The target was a putative transcriptional regulator.

Target sequence: MKKRASDSTGLGVLMVDVKQAAAMCNIGVSTVWKLVKNGKFPKPIAFTPKCVRWKRSDIVEWVKTLSTNDTSAA

Starting antibody Fv, numbered sequentially along each chain: VH: EVQLQQSGPELVQPGASVKISCKTSGYTFEKGIIHWVKQSHGKSLEWIGGILIELDEKSYKQSFKDKATLTVDKSSSTAYMELNSLTSEDSAVYYCATILYRYWGQGTLVTVSA VL: DILLTQSPAILSVSPGERVSFSCRASQSVDFILHWFQQRINGSPRLLIEYASILNSGIPSRFSGSGSGTDFTLTINSVESEDIADYYCQQTYSDTPTFGSGTKLEIK

A model of the two together, with the target as the first chain:
Amino acid sequence: MKKRASDSTGLGVLMVDVKQAAAMCNIGVSTVWKLVKNGKFPKPIAFTPKCVRWKRSDIVEWVKTLSTNDTSAA
Amino acid sequence: EVQLQQSGPELVQPGASVKISCKTSGYTFEKGIIHWVKQSHGKSLEWIGGILIELDEKSYKQSFKDKATLTVDKSSSTAYMELNSLTSEDSAVYYCATILYRYWGQGTLVTVSA
Amino acid sequence: DILLTQSPAILSVSPGERVSFSCRASQSVDFILHWFQQRINGSPRLLIEYASILNSGIPSRFSGSGSGTDFTLTINSVESEDIADYYCQQTYSDTPTFGSGTKLEIK
């Protein structure tokens, strides 16, 4: 499968869908949407009404912010 | 700094129950998921279940649904796992972990003796 | 449940050697596979997340690669402190699973 972006070799995936985002966070898809609605998850990018994605790096960064006492910029 | 402090070792009789605590500090307790993991002597790790505290959503591995009960006390930032109807197969070290397994408790040894 | 098969069970190497650990999944886990170190009497320690991302505070001699079903953890120059058991873990499915582990011994 060709990469979605013409990034450096070995990365492969720059954008993730909701199923991938949920799996990265070890939560269900419905839980992702609940967290988005509550302002507790990185905001997705809507390319079309049916094509919603996140930057993979934003998900990784968001997970890392869970380890601090500081509130994320939500 | 994130820390998870578990309750001490337990020596119990078959048929009894045990409740293991996992006290957290160094982060906002409500932001995380607490996972519980079993490790029998000389064996690999086995996920028991987890609780997403923000939404009070629990999930369990099917084999542990009738064995383990996960709860939290938000006021003390403490997670609990109760294991019921203990048998020798339940003898293991039990860990709690949070922030997608970045931080682990020290483990709680449970020994079930006849 | 997704079975993770680690091979070999034991790796024995000399200090300074390059070593690689194999993890094979029974079905695709995409990139959502993680590596842990566990020293004797210690708790698991996250080394690599999402196949290739080095966790904060982990020495750069550790690296990870792979996707789908075949994954590799590499230590490019083994040190004596690396004596431990190494586990892969997938969290792609609703039921996280761990591999059987590989013990690293230093001669």

All structures and binding effects described here were computed, not measured.

The first step, heavy-chain Y103H + light-chain Y50F, was predicted to be strongly deleterious. Heavy-chain Tyr103 had rested against target Ser67, while light-chain Tyr50 had lain against target Met24 and Val60 and hydrogen-bonded to the Met24 backbone. Phenylalanine lacks the hydroxyl for that bond, but the variant could not be placed reliably, leaving the cause uncertain.

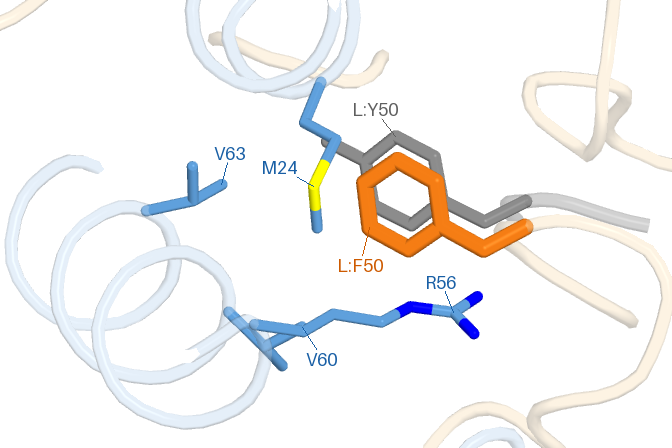
Light-chain Y50F with target Met24, Arg56, Val60 and Val63; close-ups show the old side chain gray, the new one orange and target residues blue. Dashes in these pictures mark polar contacts in a single prediction; a bond that most other predictions lack is treated as absent in the text.

Heavy-chain L52I + E57L was predicted to be deleterious. In CDR-H2, Leu52 had only grazed target Ile27 and Thr31, whereas Glu57 had hydrogen-bonded to target Thr31 and formed a salt bridge with Lys34. Leucine can do neither, a plausible cost, although no dependable model of the complex emerged.

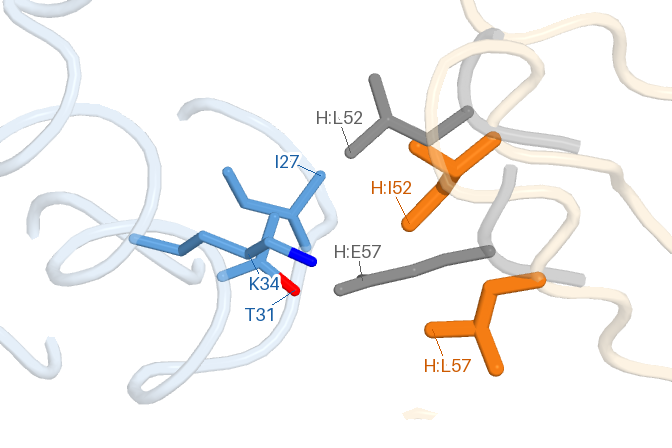
Heavy-chain E57L and L52I with target Ile27, Thr31 and Lys34.

Heavy-chain L100N + R102H, both in CDR-H3, was predicted to be beneficial and became the template. Leu100 had contacted target Cys25 and Val63; asparagine kept Val63 and added a hydrogen bond to the target's Met24 backbone. Arg102 had scarcely reached Val63, whereas histidine settled against target Lys64 and Ser67 and hydrogen-bonded to the latter. Either replacement may have helped by placing a compact polar group beside a partner.

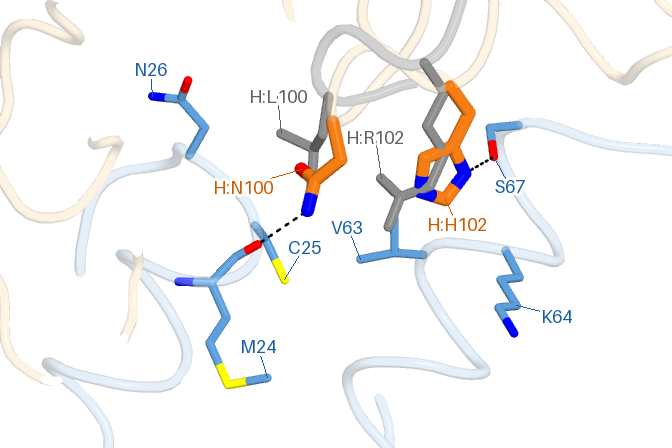
Heavy-chain L100N and R102H with target Met24, Cys25, Asn26, Val63, Lys64 and Ser67.

A strongly beneficial effect was predicted for light-chain T91I + D94G, in CDR-L3, and this pair was also carried forward. Thr91 had touched target Asn26, while the more hydrophobic isoleucine met Met24. Asp94 had no stable partner, and glycine brushed Asn26. Light-chain Ile32, Ile53 and Pro96 gained contacts with target Met24, Val60 and Asn26, respectively. Closer light-chain packing probably outweighed the hydrogen bonds lost by heavy-chain Asn100 and Tyr101.

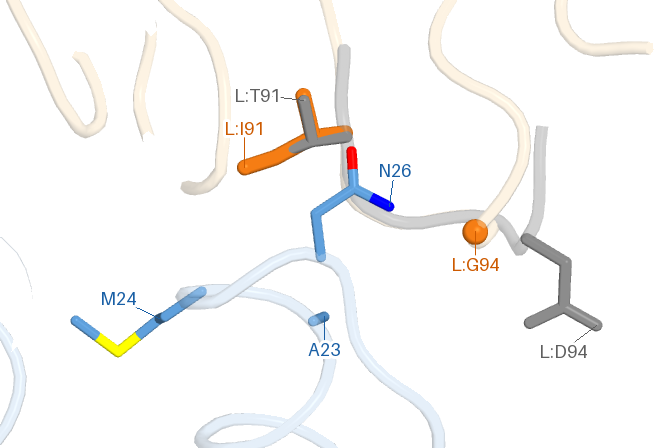
Light-chain T91I and D94G with target Ala23, Met24 and Asn26.

The next step, heavy-chain G32P + T98Y + light-chain D30T, was predicted to be strongly deleterious. Heavy-chain Gly32 and Thr98 had skimmed target Leu66 and Ser67, and neither bulkier successor held a contact. Light-chain Thr30 lost the hydrogen bond that Asp30 had made to target Gln20, and heavy-chain His102 lost its bond to Ser67. Those losses may have outweighed new contacts along target residues 64–67.

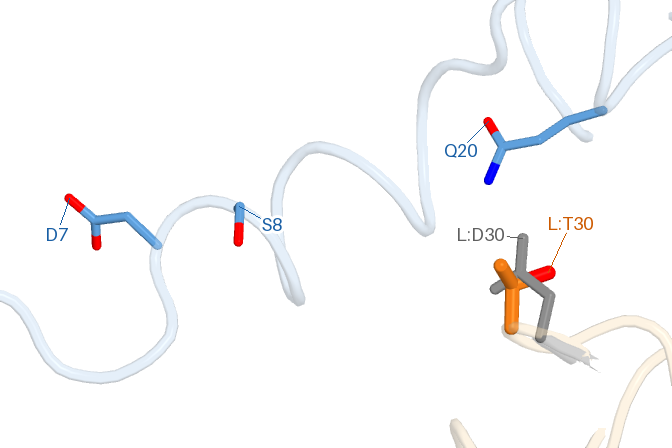
Light-chain D30T with target Asp7, Ser8 and Gln20.

For heavy-chain L55I + Y101E, the predicted effect was deleterious. Leu55 had nestled against target Lys34 and Leu35, but isoleucine only glanced off Thr31 and Leu35, perhaps because it branches closer to the backbone. Glu101 gave up tyrosine's faint contact with target Asn26. The template stayed unchanged.

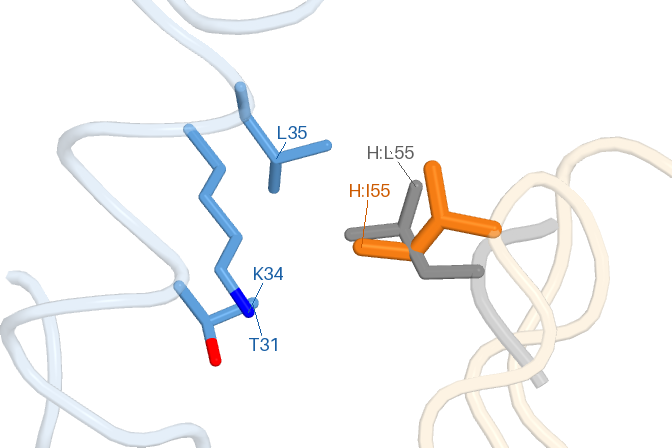
Heavy-chain L55I with target Thr31, Lys34 and Leu35.

Heavy-chain L55D + light-chain P96L was predicted to be strongly deleterious. The variant's position on the target was uncertain. Aspartate would offer little nonpolar surface to target Leu35 and the stem of Lys34, and removing the proline that had touched target Asn26 could have altered the shape of CDR-L3.

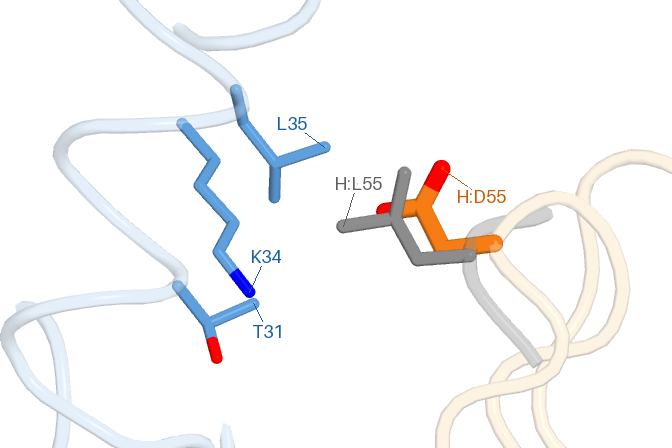
Heavy-chain L55D, laid onto the earlier design's pose, with target Thr31, Lys34 and Leu35.

The prediction for heavy-chain Y27G + light-chain S52L was deleterious. Tyr27, in CDR-H1, had leaned on target Ser67, while glycine made only a marginal contact with Asn69. Light-chain position 52 had no lasting partner as serine or leucine, so losing the aromatic ring was the likelier cause.

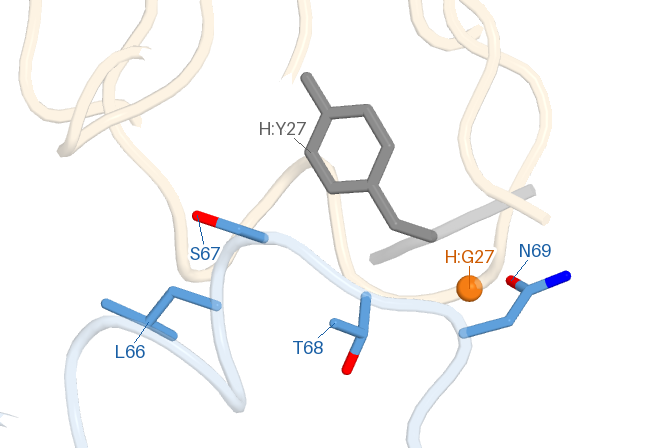
Heavy-chain Y27G with target Leu66, Ser67, Thr68 and Asn69.

Heavy-chain G32R + E57K was predicted to be strongly deleterious. Arg32 touched target Leu66 no more than glycine had, and heavy-chain Tyr27 slipped off Ser67. Lys57 still met target Thr31 but lost both the hydrogen bond to it and the salt bridge with Lys34. As with E57L, this suggested that the site suited an acid, and here the new charge could also have repelled Lys34.

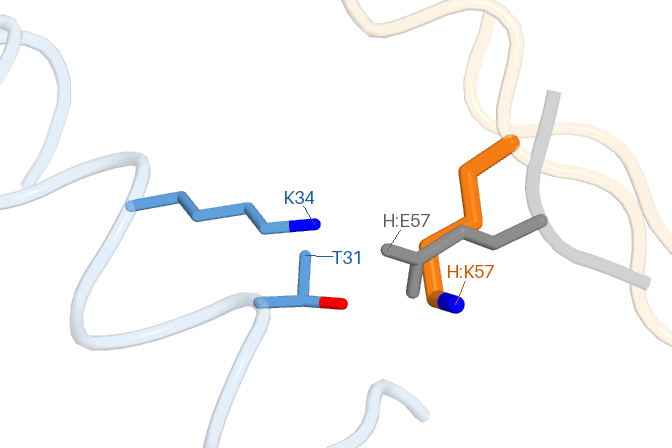
Heavy-chain E57K with target Thr31 and Lys34.

Combining heavy-chain L55M + light-chain P96F had a strongly deleterious predicted effect. No trustworthy complex showed whether the old contacts, Leu55 with target Lys34 and Leu35 and Pro96 with Asn26, survived. Methionine is hydrophobic like leucine, so shape may have mattered, but this step and L55D both also removed Pro96, which could explain the larger penalties.

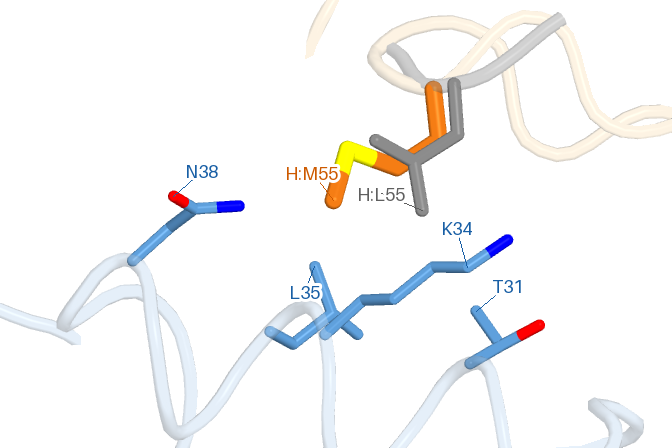
Heavy-chain L55M with target Thr31, Lys34, Leu35 and Asn38.

Heavy-chain K31F + I33L + light-chain D30L was predicted to be strongly deleterious. Heavy-chain position 31 exchanged a slight contact with target Leu66 for packing against Lys40, and heavy-chain Glu54 lost its salt bridge to that lysine. Position 33 stayed loosely against target residues 25–27. Light-chain Leu30 touched target Gln20 without aspartate's hydrogen bond, and heavy-chain His102 lost its bond to Ser67. The added nonpolar contacts apparently did not repay the polar losses.

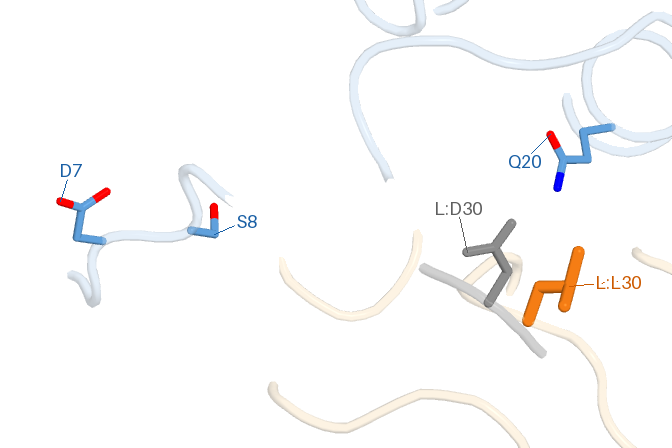
Light-chain D30L with target Asp7, Ser8 and Gln20.

Light-chain Y50F + G94W was predicted to be strongly deleterious. Phe50 kept target Met24 and Val60 and bonded through its own backbone to Arg56, but the hydrogen bond to the Met24 backbone was gone. Trp94 reached target Gly28 instead of Asn26, while light-chain Ile53 and Pro96 lost contacts gained when Gly94 arrived. Either the missing hydroxyl or the added bulk could have been responsible.

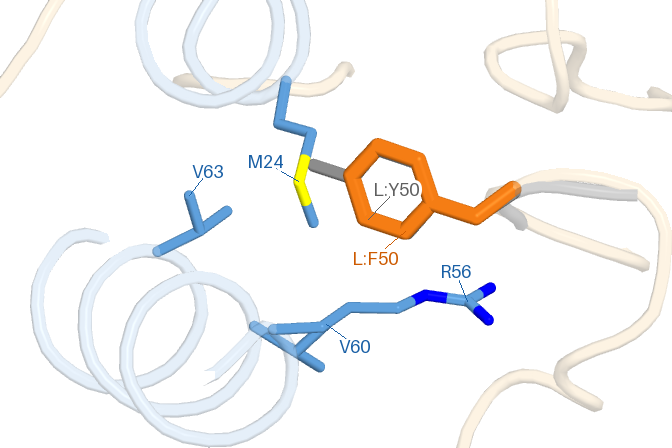
Light-chain Y50F with target Met24, Arg56, Val60 and Val63.

Heavy-chain K31R + Y103R + light-chain S52D was predicted to be beneficial, giving a new template. Where Lys31 had brushed target Leu66, arginine hydrogen-bonded to the backbone of target Lys40, despite the nearby like charge. Arg103 gave up tyrosine's contact with Ser67, and light-chain position 52 remained without a partner. Heavy-chain Tyr27 and Thr28 gained target Leu66, and Ile99 gained Trp62, though light-chain Ile91 left Met24. The new bond and heavy-chain packing may together explain the gain.

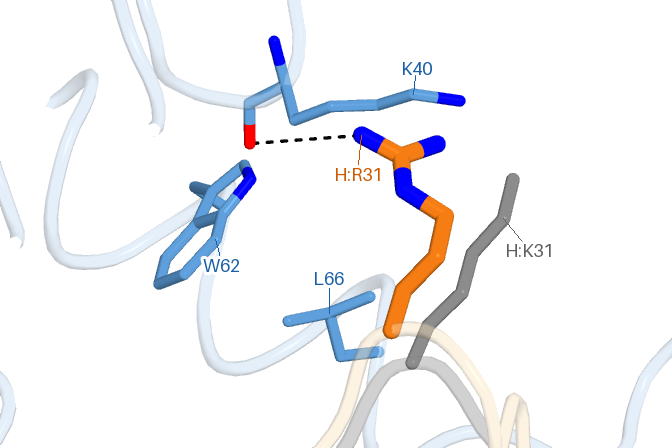
Heavy-chain K31R with target Lys40, Trp62 and Leu66.

Light-chain D30A + Y92P + S93G was predicted to be deleterious. Pro92 sat closer to target Ala23 than tyrosine had, but Ala30 could not hydrogen-bond to Gln20, and Gly93 lost serine's slight contact with Asn26. Light-chain Pro96 also left Asn26, and heavy-chain Asn100 lost its bond to the Met24 backbone, which the template had regained. The losses seemingly outweighed the gains.

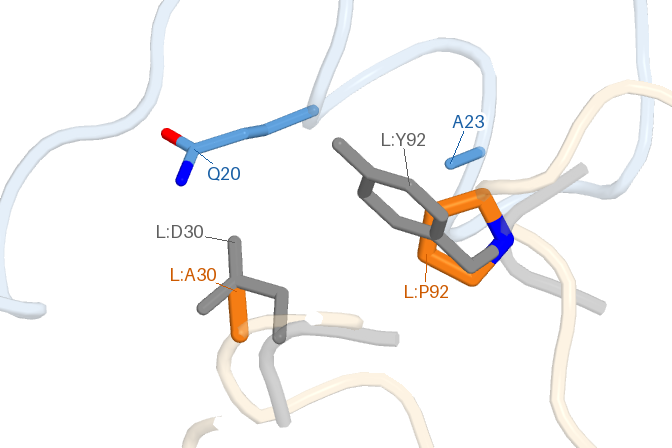
Light-chain D30A and Y92P with target Gln20 and Ala23.

A strongly deleterious effect was predicted for heavy-chain H35Y + light-chain Y92N. Tyr35 kept histidine's contact with target Asn26 and added hydrogen bonds to that residue and to the backbone of Cys25 and Asn26. Light-chain position 92 stayed marginal at target Ala23. Heavy-chain Thr28 and Ile99 lost target Leu66 and Trp62, but the contacts did not readily explain so large a penalty.

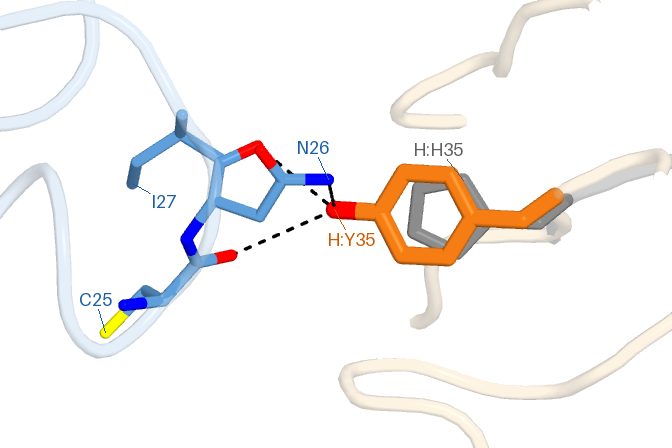
Heavy-chain H35Y with target Cys25, Asn26 and Ile27.

Heavy-chain N100D + light-chain D30R + Y92L was predicted to be strongly deleterious, and its placement was unreliable. Asn100 had bonded to the target's Met24 backbone beside Val63; aspartate lacks the amide donor and would bring charge to a largely nonpolar spot. Arg30 replaced the acid that had bonded to target Gln20, and Leu92 replaced a tyrosine that merely grazed Ala23. Their separate effects were unresolved.

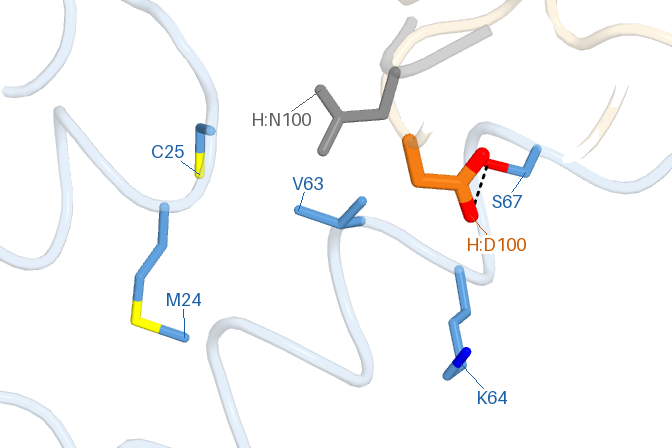
Heavy-chain N100D with target Met24, Cys25, Val63, Lys64 and Ser67.

The best design carried heavy-chain K31R + L100N + R102H + Y103R and light-chain S52D + T91I + D94G. Together these were predicted to be strongly beneficial relative to the start, with a confidently modelled interface.

Best design: VH: EVQLQQSGPELVQPGASVKISCKTSGYTFERGIIHWVKQSHGKSLEWIGGILIELDEKSYKQSFKDKATLTVDKSSSTAYMELNSLTSEDSAVYYCATINYHRWGQGTLVTVSA VL: DILLTQSPAILSVSPGERVSFSCRASQSVDFILHWFQQRINGSPRLLIEYADILNSGIPSRFSGSGSGTDFTLTINSVESEDIADYYCQQIYSGTPTFGSGTKLEIK

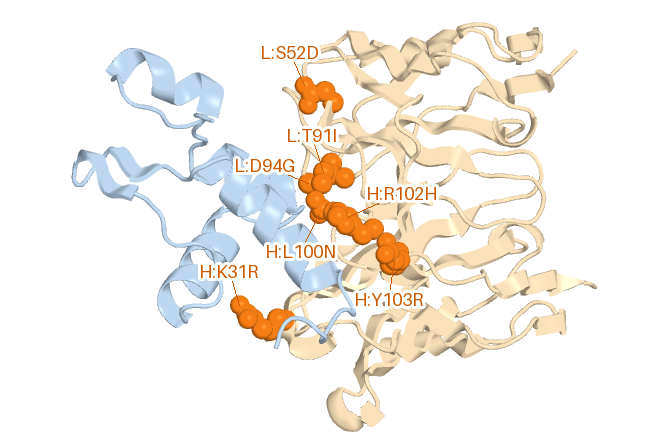
The whole final complex, with the target pale blue, the binder pale orange and side chains that differ from the start as orange spheres.

The predictions favored nonpolar cover around target Met24 and Val60, supplied by light-chain Phe31, Ile32, Tyr50 and Ile53, with hydrogen-bond donors for the Met24 backbone at light-chain Tyr50 and heavy-chain Asn100. Target residues 62–67 suited aromatic or aliphatic side chains at heavy-chain Tyr27 and Ile99, alongside the compact, polar His102. Target Asn26 was enclosed by heavy-chain His35 and light-chain Ile91 and Pro96, with glycine favored nearby at light-chain 94. At the edges, the models favored acids at light-chain 30 for target Gln20 and heavy-chain 57 for Thr31 and Lys34, leucine at heavy-chain 55 for Lys34 and Leu35, and arginine at heavy-chain 31 for the Lys40 backbone.

The predictions argued against removing those acids, the light-chain Tyr50 hydroxyl, light-chain Pro96 or the heavy-chain Tyr27 ring, and against adding bulk at heavy-chain 32 or 35 or light-chain 94. Because every step combined replacements, each of these preferences remained an inference.